Designing a nanobody against an Rrf2 family regulator

A glutamate near the C terminus of the target, a bacterial Rrf2 family transcriptional regulator, marks this site: it is an acidic side chain between a hydrophobic helical patch and the last few residues of the chain. The binder is a 118-residue nanobody. All structures and binding effects here are predicted by computation, and none is measured in a laboratory.

Target sequence: MNLTKKSSYGLIATLELAHASEAAPQSASSIAEQYSLPVSFIEKILHELRHAGLVRSKQGRTGGYFLARPPQDISVRDVLEALGESLDLVGCLNSASHCGLTDCCPTQGAWRHIDTRFKRLLDSLSLQSLLHSEDLTP

Starting nanobody: QWQLVESGGGLVQAGGSLRLSCTASGFDLMFYVAGWYRQTAGNEREWVAFITLVRRTKYADSVKGRFTISRDNAKNTVYLQMNSLKPEDTAVYYCATKSIFDPEYTSWGQGTPVTVSS

Co-folded model of the target and the binder:
């Protein structure tokens, strides 16, 4: 699995917003400037995240975006799925895909087991835990 | 092929400035925290500064106010601006990075020497 540019910057944007609040929200233009990206690209990401209930927005001259829930309550999986990522490791695990060997595939059981553990790993990685992983001091 | 390359070191007089660069090749720093360490002969590496994915910074007390760490993800590069250099800052400076997805593993550069003369 390769993360799309949208999903990669979506995860970065939620980590940026983990330091924002309703009282001090962060603007799409501020995030876009930090990463030298078009504001429209960041606004699209934030709109999808808001649609999925992961971010909220505040109107006005002091407006912007902030997380809808505490960073400990938002997982990496939540962000990737909100941005339309398929998390299936092989095509035959995707419910919209059909493999001609589905019932007879000798490896499907193994891939389903690995796929389940991969999704559990992504569920276990909260934005808060990623913020704690940022400390390089011993 | 996956490596960190430091540059910008050298000889400078006390009170002078240097900017160190650390460029990643073979991988993208976007999901990495980055930092600088330094080492003098016979001593363990000393942490100097780090910067998070979202540009939060922390500094060792000995360099606060003089050093500034920054990152440019478009250039895949982390910088250490060192101002008001002192002879005590003489060391080999190492770039270090850690993926937020593998927090137990730190990748290191080969180091760039900095000498601050009186």
């Amino acid at each position: 699995m390769n993360l799309t540019k949208k999903s990669s910057y979506g995860l970065i944007a939620t980590l940026e917003l983990a330091h924002a609040s309703e009282a001090a929200p962060q603007s799409a233009s501020s995030i876009a400037e930090q990463y030298s990206l078009p504001v429209s690209f960041i606004e699209k990401i934030l709109h999808e995240l808001r649609h999925a209930g992961l971010v909220r927005s505040k109107q006005g001259r002091t407006g912007g975006y902030f997380l809808a829930r505490p960073p400990q309550d938002i997982s990496v999986r939540d962000v990737l799925e909100a941005l339309g990522e398929s998390l299936d490791l092989v095509g035959c695990l995707n419910s919209a895909s059909h493999c001609g060997l589905t019932d007879c595939c000798p490896t499907q059981g193994a891939w389903r087991h690995i796929d389940t553990r991969f999704k559990r790993l992504l569920d276990s990685l909260s934005l808060q835990s990623l913020l704690h992983s940022e400390d390089l001091t011993p | 092929q996956w490596q960190l390359v430091e540059s910008g070191g050298g000889l400078v007089q006390a009170g002078g400035s240097l900017r160190l660069s650390c460029t990643a090749s073979g991988f993208d720093l976007m999901f990495y925290v980055a930092g600088w360490y330094r080492q003098t002969a016979g001593n363990e590496r000393e942490w100097v500064a780090f910067i998070t994915l979202v540009r939060r910074t922390k500094y060792a007390d000995s360099v606060k106010g003089r050093f500034t760490i920054s990152r440019d993800n478009a250039k895949n590069t982390v910088y250490l601006q060192m101002n008001s250099l002192k002879p005590e800052d003489t060391a080999v400076y190492y770039c270090a990075t850690k993926s937020i997805f593998d927090p137990e593993y730190t990748s290191w550069g080969q180091g760039t020497p900095v000498t601050v003369s009186s």

Numbering runs sequentially along each chain and follows no antibody scheme. The glutamate is target E134, which at the start is met by binder V33, T52 and L53. Binder M30, F31 and F101 cover the patch around target S8, Y9, L11 and I12, while binder Y37, W47, F50 and K98 lie along the target's tail. Each design makes one change to the parent sequence, meaning the best sequence so far.

The first design is L53H, in CDR2. Grafting it onto the starting sequence loosens the predicted grip on the target. The leucine rests against target I12 and E134, and its backbone hydrogen bonds to target Y35. With histidine, the binder cannot be placed reliably. A polar ring may be a poor fit beside I12, though there are no dependable new contacts to confirm this. The change is dropped.

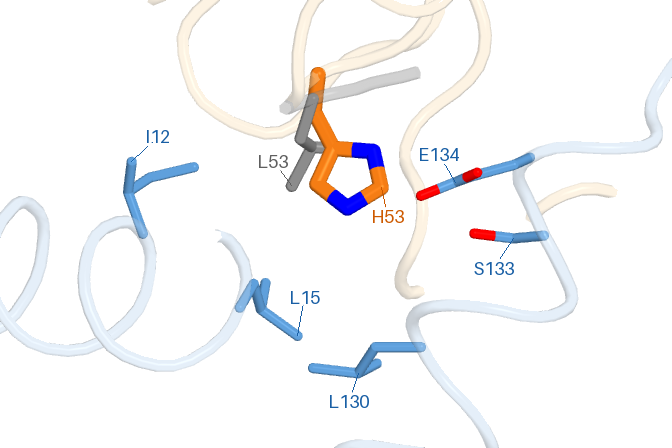
L53H, with the old side chain in gray, the new one in orange, and target I12, L15, L130, S133 and E134 in blue. In every panel, a dashed line is a polar contact in that particular model; some don't hold up in repeat predictions, and the text doesn't count them.

After M30I, in CDR1, predicted binding is on par with that of the parent sequence. Isoleucine touches target S8, Y9 and I12 just as methionine does, although binder F101 loses its contact with target L11. An aliphatic side chain of similar volume appears to serve about equally well on this helix. The parent sequence keeps M30.

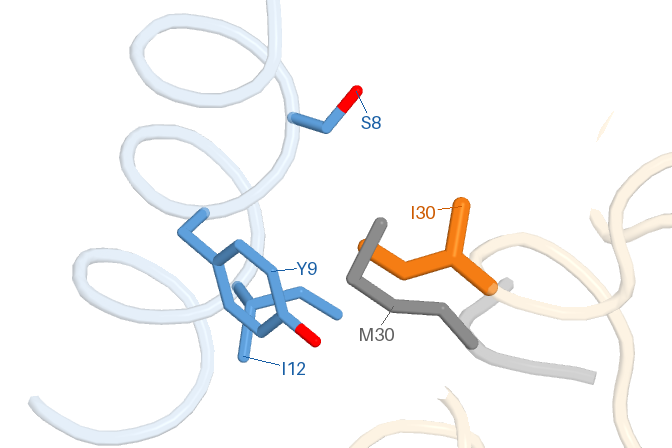
M30I beside target S8, Y9 and I12.

Under R55Q, in CDR2, computed binding to the target is better. Arginine lies against target Q34 and hydrogen bonds to its backbone, and glutamine keeps only the hydrogen bond. Elsewhere, the target's last residue, P138, gains contacts with binder V33 and F50, and its backbone forms a hydrogen bond with binder Y37. The benefit may come from this closer hold on the tail, though how position 55 brings it about is unclear. R55Q becomes part of the parent sequence.

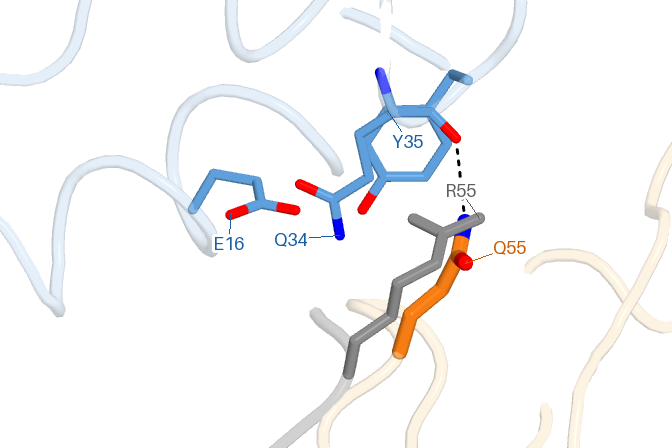
R55Q with target E16, Q34 and Y35.

The next design, A34V in CDR1, has diminished predicted affinity versus the parent sequence. Alanine only grazes target P138, and valine makes no lasting target contact. Binder V33, Y37 and F50 all let go of P138, with V33 and Y37 turning to target L136, while binder F31 picks up target L3. The branched side chain seems to disturb the seating of the tail indirectly. A34 stays.

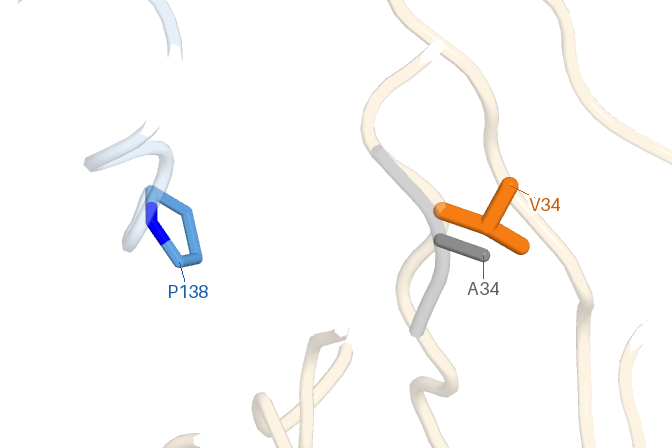
A34V near target P138.

Grafting G35N, also in CDR1, onto the parent sequence greatly loosens its modelled grip. The glycine sits at the very edge of contact with target P138, and the asparagine variant has no trustworthy placement on the target. There may be no room for a side chain beneath the tail, or the nanobody may need glycine for its local shape. G35 is kept.

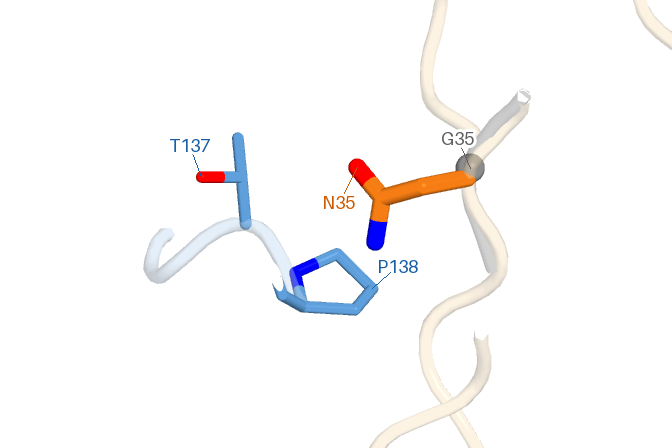
G35N laid onto the parent sequence's pose, with target T137 and P138.

Binding after Q55S, in CDR2, is predicted to be far worse than that of the parent sequence. Glutamine hydrogen bonds to the backbone of target Q34, whereas serine leaves the bound arrangement uncertain. Both arginine and glutamine make that bond at the end of a long side chain, so serine is plausibly too short to reach. Q55 remains.

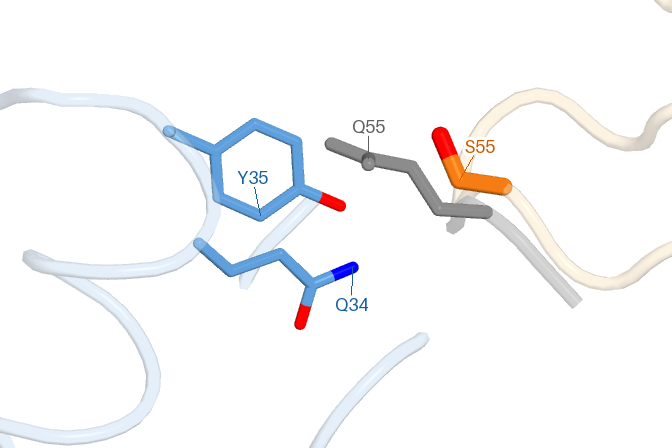
Q55S beside target Q34 and Y35.

Under K98V, in CDR3, expected binding is far worse. In the parent sequence, lysine hydrogen bonds to the backbone of target T137 and lies against P138. The valine design yields no convincing complex. Valine has neither the reach nor the amino group of lysine, which probably costs the binder an anchor on the tail. The lysine stays.

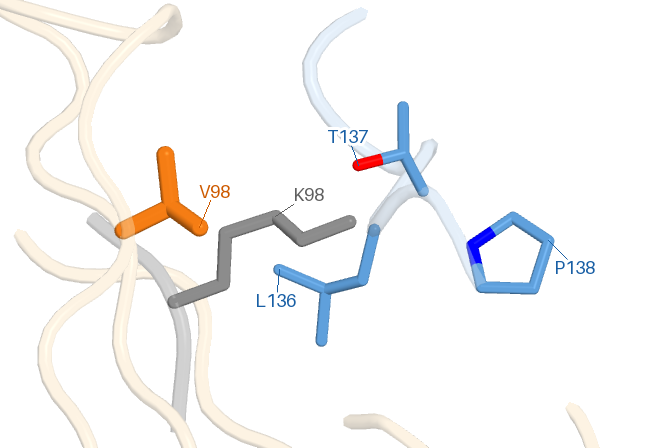
K98V with target L136, T137 and P138.

For F31V, in CDR1, computed affinity falls below that of the parent sequence. Phenylalanine spans target S8, L11 and I12, but valine reaches only S8, and the binder shifts. Binder V33, Y37 and F50 lose target P138, V33 and Y37 move to target L136, and binder Q55 meets target Y35. The large ring likely both covers the hydrophobic patch and helps set the binder's orientation. F31 is retained.

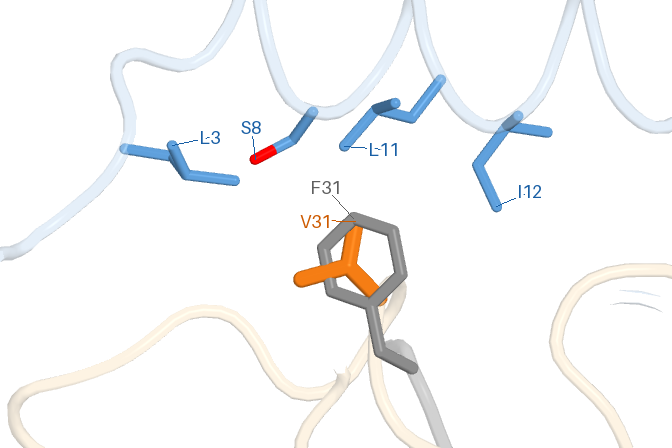
F31V facing target L3, S8, L11 and I12.

Putting M30F into CDR1 of the parent sequence sharply weakens its predicted hold. Methionine touches target S8 and Y9 in this parent, and with phenylalanine the binder finds no well-defined position. Since isoleucine is tolerated here, the trouble is probably the bulk and rigidity of the ring against the helix. The change is discarded.

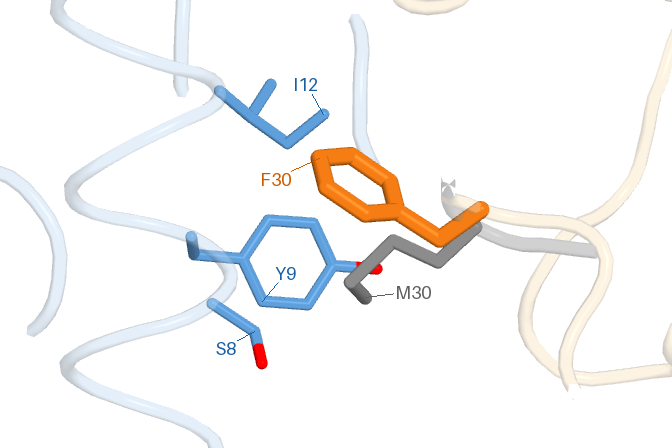
M30F overlaid on the parent sequence's pose, with target S8, Y9 and I12.

After P103L, in CDR3, modelled binding is worse than that of the parent sequence. Both proline and leucine contact target S133, but nearby binder I100 loses its contact with target E134. Proline restricts the backbone, so it may hold the loop in a shape that presents I100 well. P103 stays.

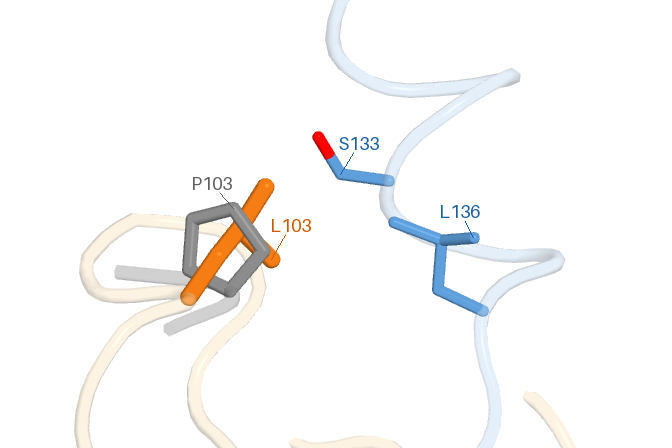
P103L next to target S133 and L136.

Under I100M, also in CDR3, predicted binding is far worse. Isoleucine nestles against target L130, S133 and E134, while the methionine design cannot be positioned with any confidence. Both side chains are hydrophobic, which suggests that this spot depends on the compact, branched shape of isoleucine. The parent sequence is unchanged.

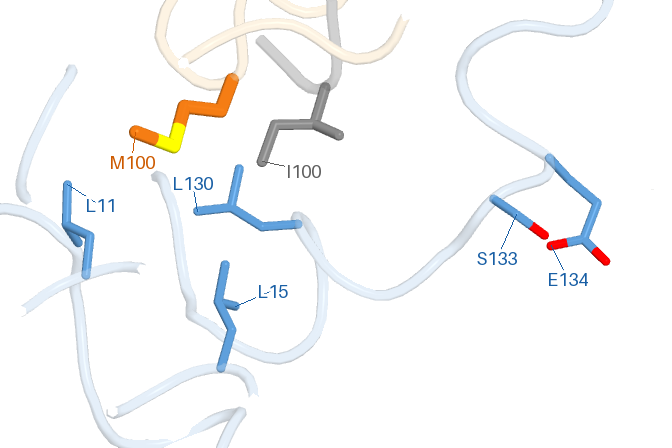
I100M among target L11, L15, L130, S133 and E134.

F101R, at the next CDR3 position, leaves expected affinity greatly diminished versus the parent sequence. Phenylalanine sits among target L11, L125 and L130, and no reliable complex emerges with arginine. The likely cause is the cost of burying a positive charge among leucines, whose side chains offer it no polar partner. F101 is kept.

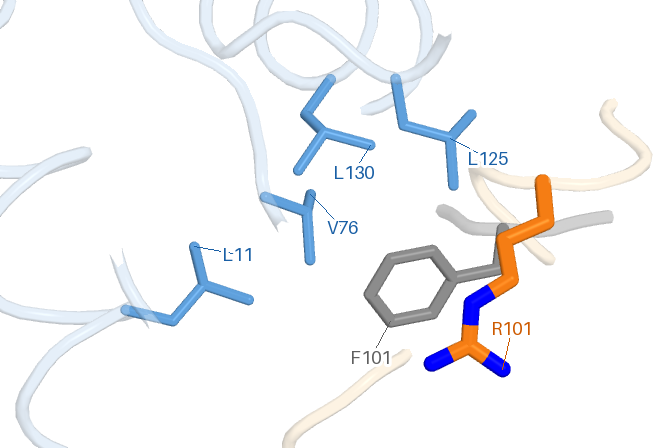
F101R laid onto the parent sequence's pose, with target L11, V76, L125 and L130.

Grafting T97V, in CDR3, onto the parent sequence leaves its predicted grip about the same. Threonine and valine are similar in shape, and each only brushes target P138. The threonine hydroxyl therefore seems to contribute little to the interface. With no clear gain, T97 stays.

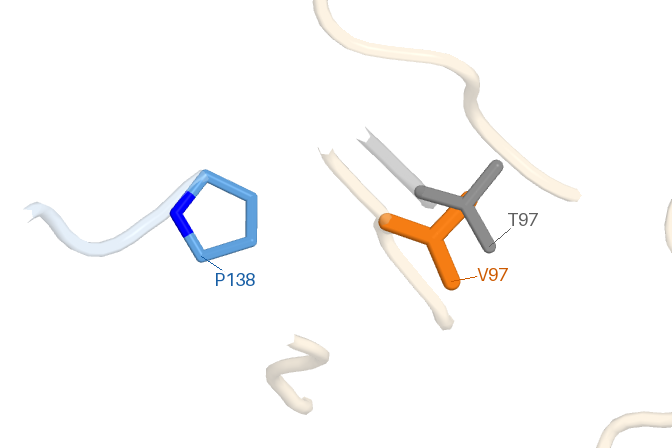
T97V near target P138.

Binding after L53V, in CDR2, is computed to be far better than that of the parent sequence. Leucine contacts target I12, L15 and E134, and its backbone hydrogen bonds to E134. Valine keeps both interactions with E134 but no longer reaches I12 or L15, and binder T52 loses a hydrogen bond to E134. These losses do not explain the gain. One possibility, consistent with the histidine result, is that a small nonpolar side chain lets the loop settle with less strain. L53V joins R55Q in the parent sequence.

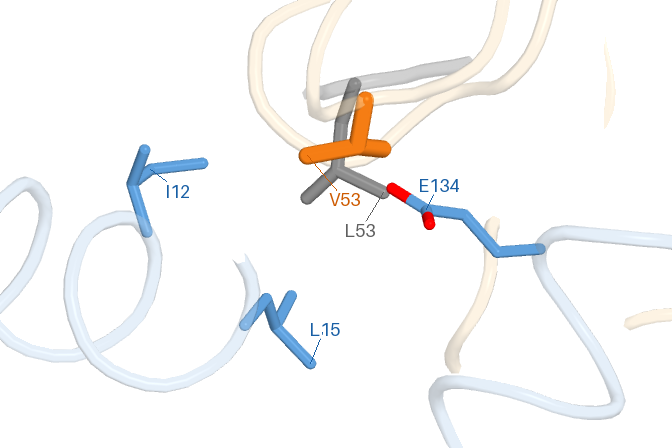
L53V with target I12, L15 and E134.

Under V54H, its neighbor in CDR2, modelled binding is far worse. Valine lies against target L15 and E16, with hydrogen bonds from its backbone to target Q34 and E134. Histidine keeps the L15, E16 and Q34 interactions, bonds to the backbone of target I12 and E16, and both touches and bonds to E134. Binder T52 also regains its bond to E134. However, the binder backbone at positions 53 and 54 stops bonding to that glutamate. Those backbone bonds may be worth more than everything the larger ring adds. V54 remains.

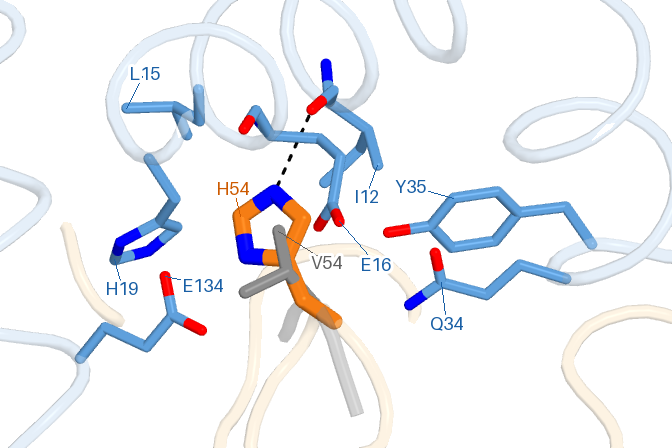
V54H surrounded by target I12, L15, E16, H19, Q34, Y35 and E134.

For M30V, in CDR1, predicted affinity is lower than that of the parent sequence. Methionine covers target S8, Y9 and I12. Valine keeps Y9 and I12 but loses S8, while binder V53 gains a contact with I12. Isoleucine reaches S8 and is tolerated, so valine may be just too short. The change is not carried forward.

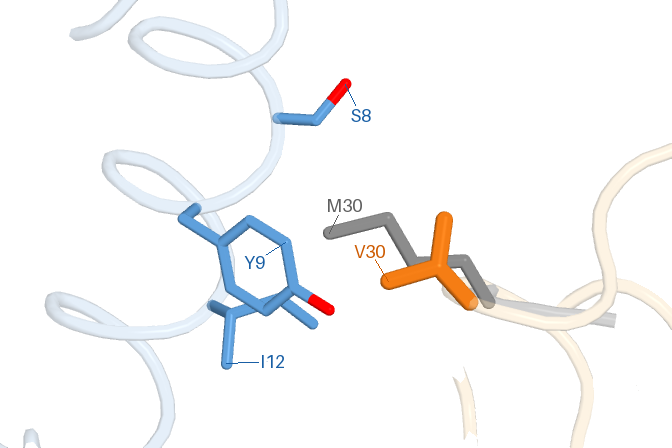
M30V beside target S8, Y9 and I12.

Grafting M30H onto the parent sequence loosens its computed grip. Histidine retains only target Y9, giving up methionine's contacts with S8 and I12. A flat, polar ring probably follows this helix surface less well than an aliphatic chain does. M30 stays.

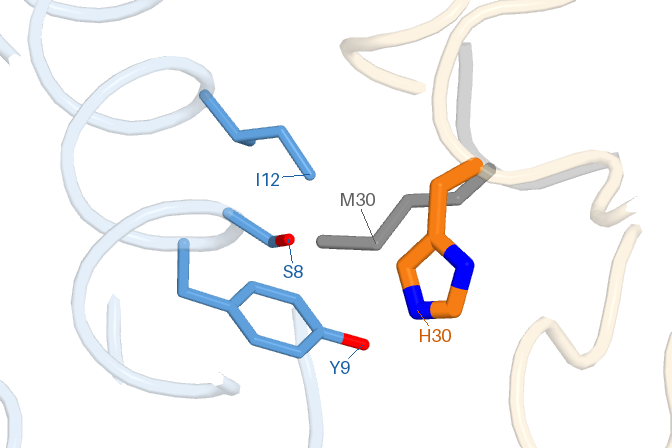
M30H with target S8, Y9 and I12.

The best design overall carries L53V and R55Q. It is predicted to bind far better than the starting nanobody, although confidence in its modelled interface is only moderate.

Final nanobody: QWQLVESGGGLVQAGGSLRLSCTASGFDLMFYVAGWYRQTAGNEREWVAFITVVQRTKYADSVKGRFTISRDNAKNTVYLQMNSLKPEDTAVYYCATKSIFDPEYTSWGQGTPVTVSS

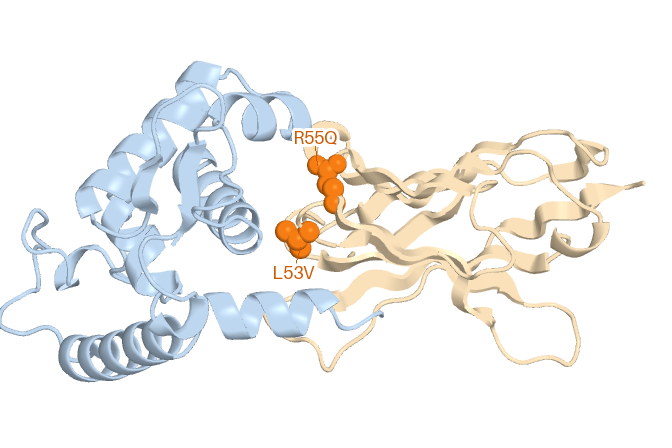
The whole final complex, with the target in pale blue, the binder in pale orange, and the changed side chains V53 and Q55 as orange spheres.

On the target's helical patch, the predictions favor hydrophobic side chains of particular shapes. Binder F31 supplies an aromatic ring over target L11 and I12, F101 supplies another against target L11 and L130, and the branched I100 fits beside target L130, S133 and E134. Binder position 30 does best with methionine or isoleucine. Changes to avoid are a ring or a shorter chain at 30, a small residue at 31, methionine at 100 and a charge at 101. Proline is preferred to leucine at 103.

In CDR2, the predictions favor small valines at 53 and 54, with the binder backbone hydrogen bonding to target E134. Histidine fares worse at both positions, even where it adds contacts. Position 55 is best served by glutamine, which is neutral and long enough to reach the backbone of target Q34.

Along the target's tail, the favored designs hold the backbone of T137 and P138 through binder K98 and Y37, with binder V33 and F50 against P138. Position 97 accepts threonine or valine, but the predictions favor keeping the long hydrogen bond donor at 98 and adding no bulk at binder A34 or G35.